User: A loop tyrosine stands out beside the strands that form this site on a probable deoxycytidylate deaminase from Decapoda. How does my 64-residue minibinder meet it?

Target: MRSKDPCSQVGACIVNMEKKIVGIGYNGMPRDCSDNDLPWNKQSEDCLQTKYMYVCHAEMNAILNKNCTDLCGCTIYVALFPCNGCAKLIIQAGIKQVIFYSDKHSHKPETIASKRLMDMAQVKYR

Starting binder: QSMHEIMGRLSGTAAALALYIIDRYEGQGPRAIIAGLRRLARRASARDRRILRELIRFIRREAQ

Here is the predicted structure of the unmutated complex.
């Protein structure tokens, strides 16, 4: 299924200490929530009519779709530096390293908070 | 022009997998990285495949 989300280029894969992929995710609506019934538009005076209120981020989907018991010690590869919400999931999953391609939103509070959380939790990012 | 710009045009899944390949084979030299990226490109969409070929050319130039 092809995503119509402008953030469709955001993806994530999780790798264990043996360098084996144990989870893959991309942005998408939650399980059993029809793409046809939820908004994909961004230009709206009502935030409830935007996709941002409903879409699951690639990191969340990769973590929840893992094929192993836990993610302790794993590395997550992401196209875009995780937001603060995804940082919480990464930390709680036991992931110890984030390797990112783009940090283009490094000025935004969500990214600054994400880095503060990862620094405190000793999650490496490069 | 740059690796950063090339990677930015990939779909998110292709970008994450490309980054994994680059990191996994970093110590084995550019030929190993290129081989991994070629395998990814074969499974990728036509658009991502074209961009991955650009990435391969960039890596080859940087290795000279």
């Amino acid at each position: 299924m092809r995503s119509k989300d402008p953030c469709s280029q955001v993806g994530a894969c999780i790798v264990n200490m043996e360098k084996k992929i144990v989870g893959i995710g991309y942005n998408g609506m939650p399980r059993d929530c029809s793409d046809n019934d939820l908004p994909w538009n961004k230009q709206s005076e009502d935030c409830l009519q935007t996709k941002y209120m409903y879409v699951c981020h690639a990191e969340m989907n990769a973590i929840l779709n893992k094929n192993c018991t836990d993610l302790c010690g794993c590395t997550i590869y992401v196209a875009l530096f995780p937001c603060n919400g995804c940082a919480k999931l990464i930390i709680q999953a036991g992931i110890k390293q984030v390797i990112f391609y783009s940090d283009k939103h490094s000025h935004k509070p969500e990214t600054i908070a994400s880095k503060r959380l990862m620094d405190m939790a000793q999650v490496k990012y490069r | 022009q740059s690796m950063h710009e090339i990677m930015g045009r990939l779909s998110g899944t292709a970008a994450a997998l490309a980054l994994y390949i680059i990191d996994r084979y970093e110590g084995q030299g550019p030929r190993a990285i290129i081989a991994g990226l070629r395998r990814l490109a074969r499974r990728a969409s036509a658009r991502d495949r074209r961009i991955l070929r650009e990435l391969i050319r960039f890596i080859r130039r940087e290795a000279q």

Model: That tyrosine, target Tyr101, meets His4, Met7 and Gly8 of the binder's first helix, while the second helix lies across the strands. Nothing here is measured: every structure and outcome is a computed prediction. Each candidate is compared with the incumbent, the best design so far.

User: Does Y20I make a better or a worse binder?

Model: A worse one, as predicted. Binder Tyr20, on the second helix, rests against target Cys13, Val15, Ile21 and Tyr77 and hydrogen-bonds to the Lys19 backbone. With isoleucine, no reliable pose emerges; its branching near the backbone may fit poorly here.

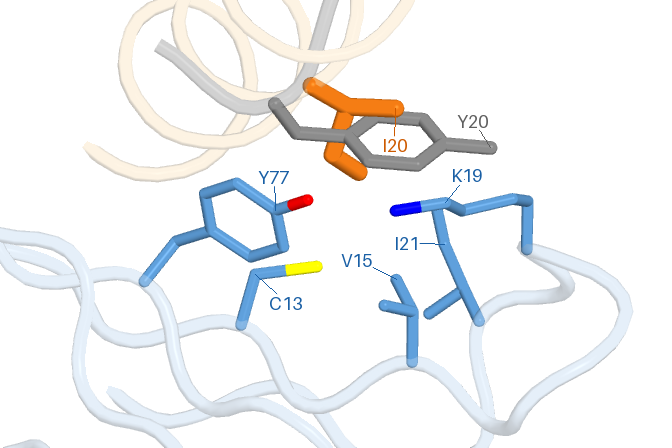
Y20I is shown with the old side chain gray, the new one orange, and target Cys13, Val15, Lys19, Ile21 and Tyr77 blue. The close-ups each come from a single predicted structure, whose polar contacts are dashed; the discussion ignores those that don't recur across predictions.

User: Does L17V/R24M make the binder stick better?

Model: Yes, predicted binding improves, and this becomes the incumbent. Binder Val17 keeps leucine's contact with target Cys13, while Met24 settles against target Lys19, which arginine only grazes. Removing a positive charge beside lysine may help, but neither replacement is tested alone.

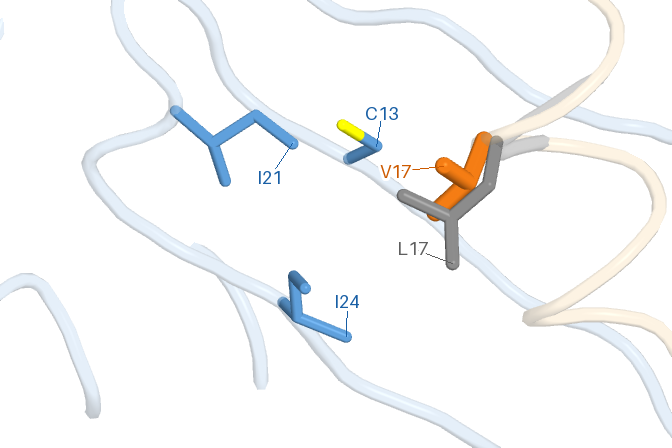
L17V is shown with target Cys13, Ile21 and Ile24.

User: Does H4R/G12P compromise recognition?

Model: Yes, modelled recognition suffers. In the incumbent, His4 engages target Tyr101, and Gly12 shares a backbone hydrogen bond with target Gln9. The candidate cannot be placed with confidence, and either replacement could be responsible.

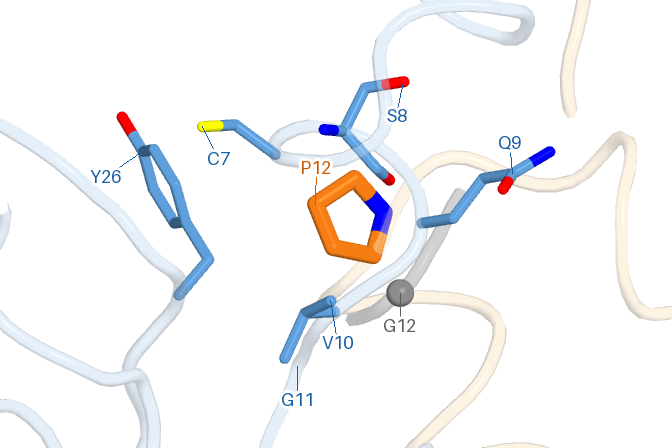
G12P is shown with target Gln9, Val10, Gly11 and Tyr26.

User: Does A15L weaken binding?

Model: No, it greatly strengthens predicted binding and is carried forward. On the second helix, Ala15 hardly reaches target Ala79, whereas leucine lies against both Ala79 and Tyr101, probably filling a hydrophobic gap. Binder His4 gains a hydrogen bond to the Tyr101 backbone, while Gly12 loses its bond to target Gln9.

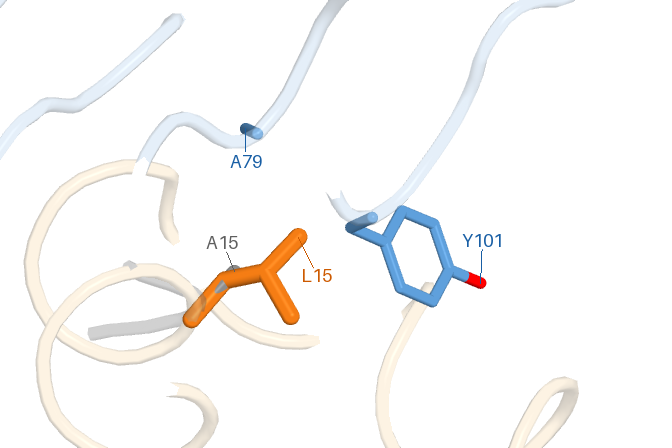
A15L is shown with target Ala79 and Tyr101.

User: Should I expect G12P alone to boost binding?

Model: No, expect a steep decline. Binder Gly12, early in the second helix, skims target Gln9, Val10 and Gly11. Proline presses against the first two, and binder Val17 loses target Cys13, suggesting that the rigid ring displaces the helix.

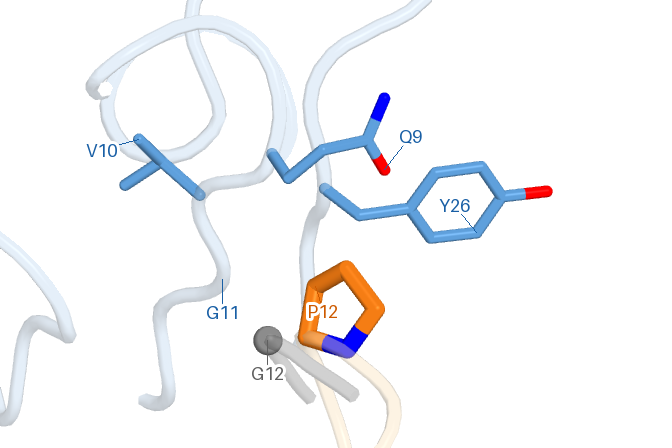
G12P is shown beside target Gln9, Val10, Gly11 and Tyr26.

User: Characterise the binding outcome of L15V/M24D.

Model: Impaired binding is predicted. Binder Val15 still touches target Ala79 and Tyr101, Asp24 forms a salt bridge with target Lys19, and Ala16 picks up target Tyr77. Valine may fill leucine's space less fully, though the two effects cannot be separated.

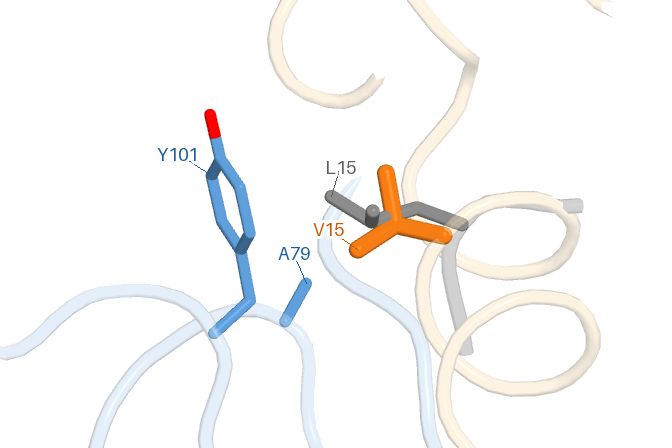
L15V is shown with target Ala79 and Tyr101.

User: Is the binder better or worse with D23L/M24E?

Model: Far worse, by prediction. Binder Asp23 hydrogen-bonds to target Tyr77 and pairs with target Arg126; leucine can do neither. Binder His4 also loses its bond to the target Tyr101 backbone. Glu24 gains a salt bridge to target Lys19, apparently too little to compensate.

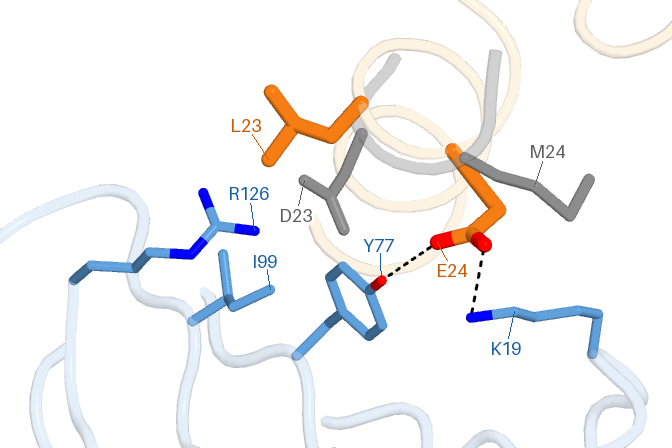
D23L/M24E is shown with target Lys19, Tyr77, Ile99 and Arg126.

User: Does G8V/D23A improve the binder's grip?

Model: No, computed binding is much worse, with no dependable pose. Alanine removes the carboxylate that engages target Tyr77 and Arg126, while valine adds bulk where the binder's Gly8 backbone bonds to target Tyr101. Either could contribute.

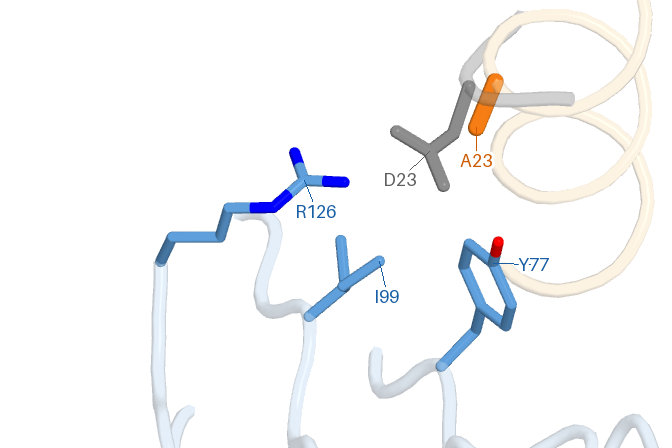
D23A is shown with target Tyr77, Ile99 and Arg126.

User: Is recognition compromised by L15F?

Model: Yes, severely in the prediction. Phenylalanine still contacts target Ala79 and Tyr101, but binder His4 and Gly8 each lose a hydrogen bond to Tyr101, and Leu19 leaves target Ile99. The ring seems too bulky for a space that suits leucine.

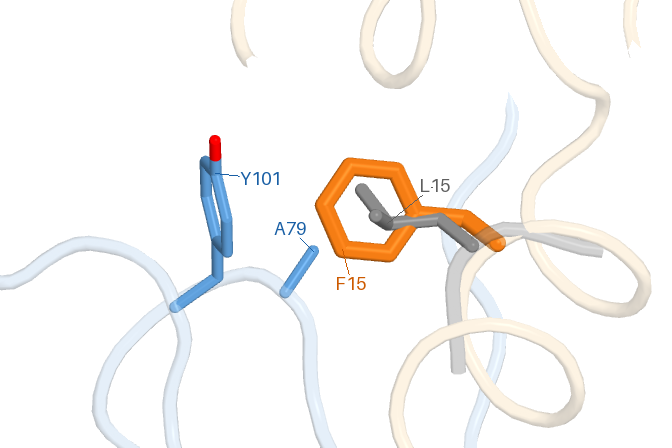
L15F is shown with target Ala79 and Tyr101.

User: Does Y20A weaken binding?

Model: No, it strengthens predicted binding, giving a new incumbent. Ala20 keeps only the contact with target Tyr77. However, binder Met24 now reaches target Val15 and bonds through its backbone to target Lys19, while Asp23 gains target Ile99. A small side chain may let its neighbours settle closer.

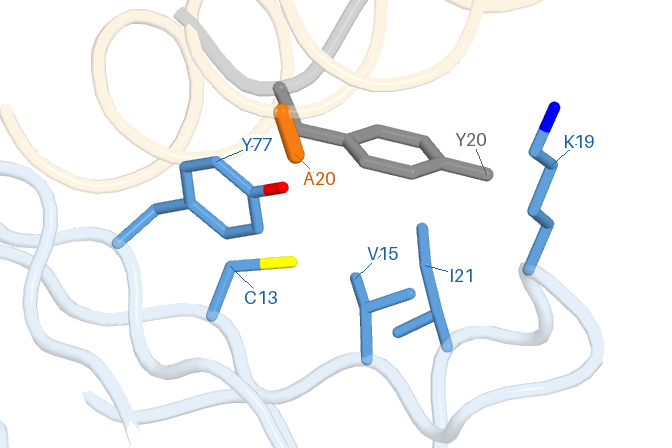
Y20A is shown with target Cys13, Val15, Lys19, Ile21 and Tyr77.

User: Should I expect a boost from D23E?

Model: No, expect a decline. Glutamate keeps aspartate's hydrogen bond, salt bridge and packing among target Tyr77, Arg126 and Ile99, so the contacts do not explain the loss. The longer chain may be costlier to hold still.

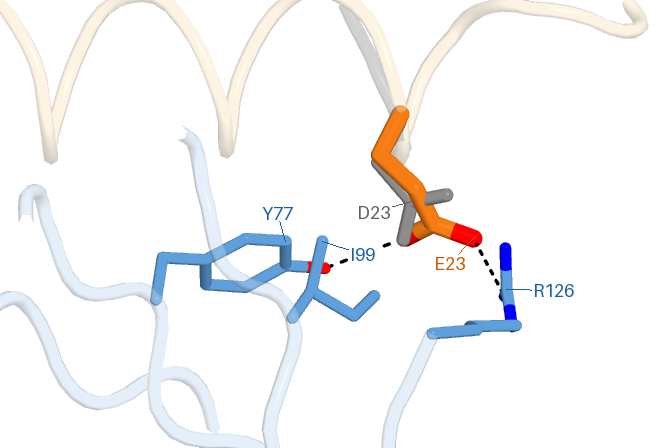
D23E is shown with target Tyr77, Ile99 and Arg126.

User: How would you characterise binding with A20H?

Model: Impaired, in the model. Histidine adds contacts with target Val15 and Ile21 and a hydrogen bond to target Tyr77, and binder Ala16 and Val17 gain contacts too. But Met24 loses target Val15 and its bond to Lys19, so bulk at position 20 may obstruct a better arrangement.

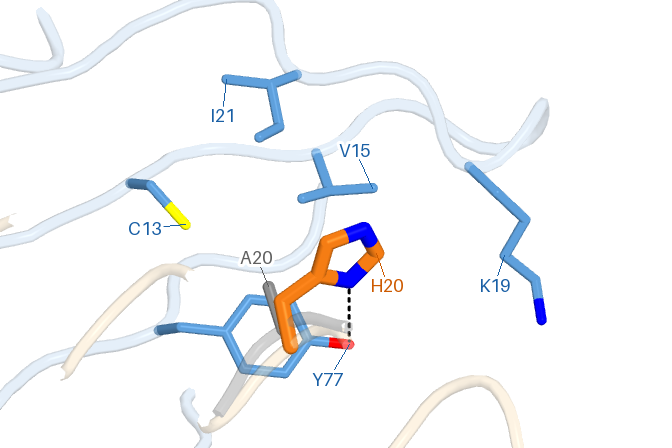
A20H is shown with target Cys13, Val15, Lys19, Ile21 and Tyr77.

User: Does G8R give a better or a worse binder?

Model: A worse binder is predicted. Arg8 keeps the backbone bond to target Tyr101 and, along with binder Met7, now leans on that residue. Yet His4 loses its bond to the Tyr101 backbone, Thr13 leaves target Tyr26, and Asp23 leaves target Ile99. Accommodating arginine may shift both helices.

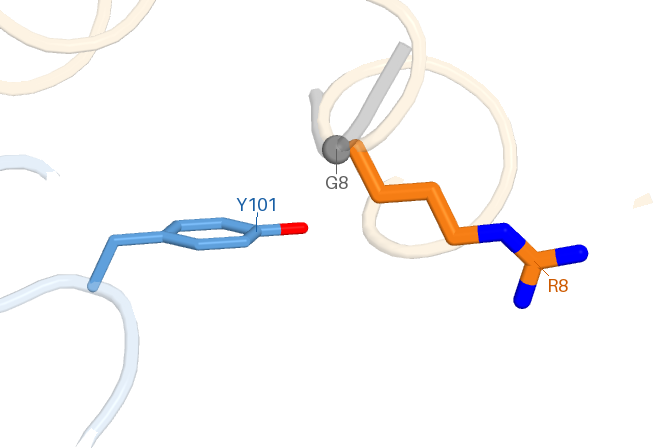
G8R is shown with target Tyr101.

User: Does H4I help the binder stick?

Model: No, modelled binding worsens. Isoleucine retains the packing and the bond from its own backbone to target Tyr101. It cannot make histidine's side-chain hydrogen bonds to that residue, which probably explains the decline.

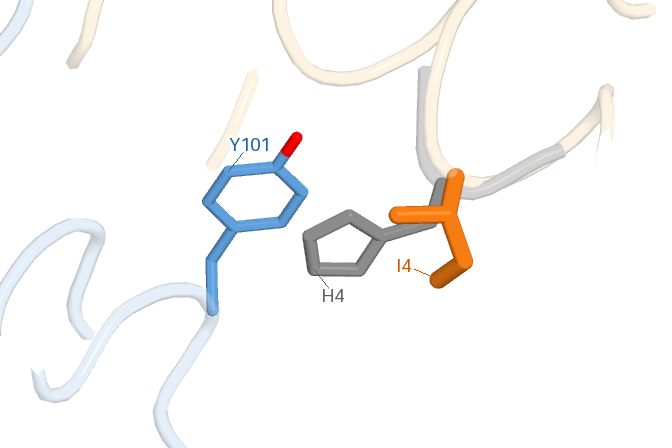
H4I is shown with target Tyr101.

User: Does A16W compromise recognition?

Model: Yes, predicted recognition falls sharply, and no trustworthy pose remains. Binder Ala16 sits against Ala12 on a target strand, where there is probably no room for tryptophan.

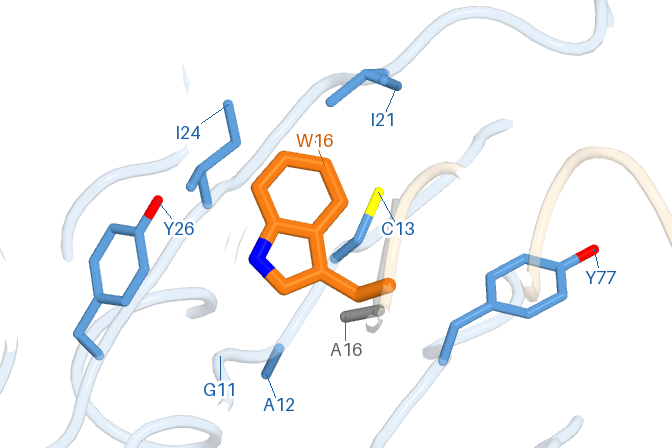
A16W is shown with target Gly11, Ala12, Cys13, Ile21, Ile24, Tyr26 and Tyr77.

User: Does L10D weaken binding?

Model: Yes, greatly, according to the prediction, which leaves the pose uncertain. Leu10, in the binder's loop, has no steady target contact, so the interface offers no explanation. A charge there might disturb how the binder's helices pack together.

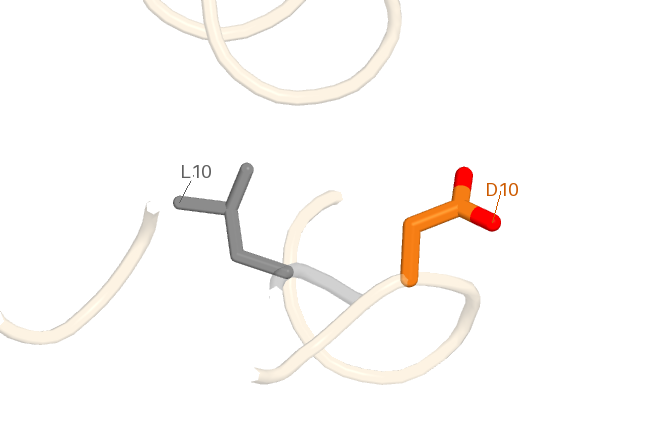
L10D is shown laid onto the earlier design's pose, with no target residue near enough to draw.

User: Should I expect L19M to boost binding?

Model: No, expect little change, so Leu19 stays. Both side chains nestle against target Tyr77, Ile99, Phe100 and Tyr101, although binder Asp23 loses Ile99 in this candidate. The patch seems to accept either similarly sized hydrophobic residue.

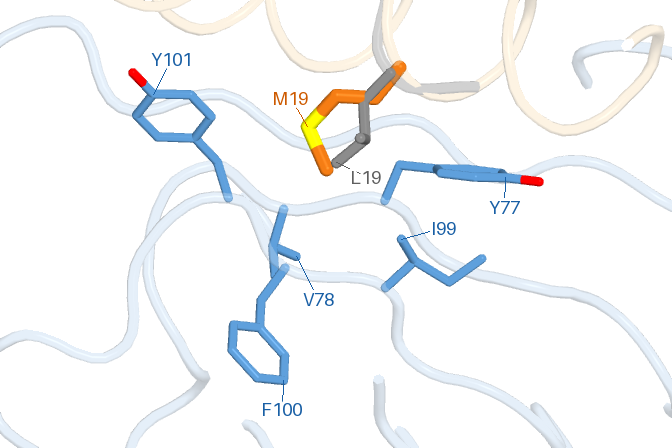
L19M is shown with target Tyr77, Val78, Ile99, Phe100 and Tyr101.

User: Characterise the outcome of Q28D.

Model: Predicted binding is about unchanged, and the incumbent stands. Gln28, on the second helix, only brushes target Lys19; aspartate forms a salt bridge with it, while binder His4 loses a hydrogen bond to target Tyr101. These may offset each other.

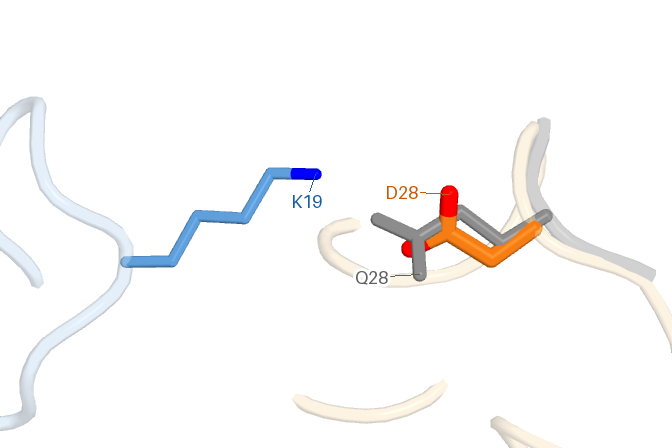
Q28D is shown with target Lys19.

User: Which design is best overall?

Model: The one carrying A15L/L17V/Y20A/R24M. It is predicted to bind far better than the start, with a confidently modelled interface.

Final binder: QSMHEIMGRLSGTALAVALAIIDMYEGQGPRAIIAGLRRLARRASARDRRILRELIRFIRREAQ

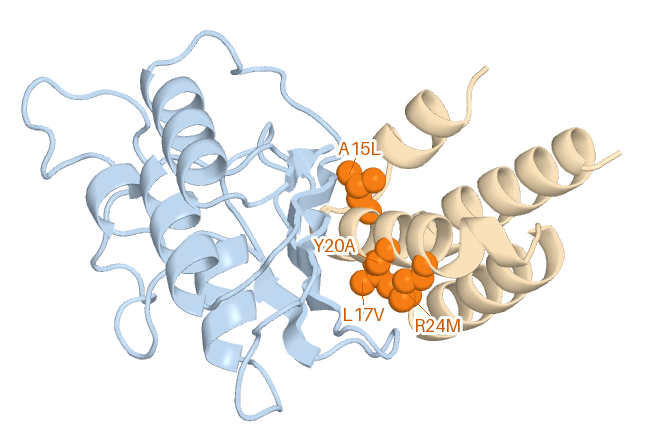
The whole final complex is shown with the target pale blue, the binder pale orange, and side chains that differ from the start as orange spheres.

User: What does this target want from a binder?

Model: The predictions favor surrounding target Tyr101 with a hydrogen-bonding His4, a compact Gly8, leucine at 15, and leucine or methionine at 19. Leu15 is the clearest single gain, with alanine apparently too small and phenylalanine too large.

Along the target's strands, they favor alanine at binder positions 16 and 20, and aspartate rather than glutamate at 23 to engage target Tyr77 and Arg126. Binder Thr13 rests on target Ile24 and Tyr26. Val17 and Met24, favored as a pair, cover target Cys13, Val15 and Lys19.

They argue against bulk at binder positions 8, 16 and 20, proline at 12, and aspartate in place of the loop's Leu10. Extra contacts alone are a poor guide: no candidate that adds a salt bridge to target Lys19 improves predicted binding.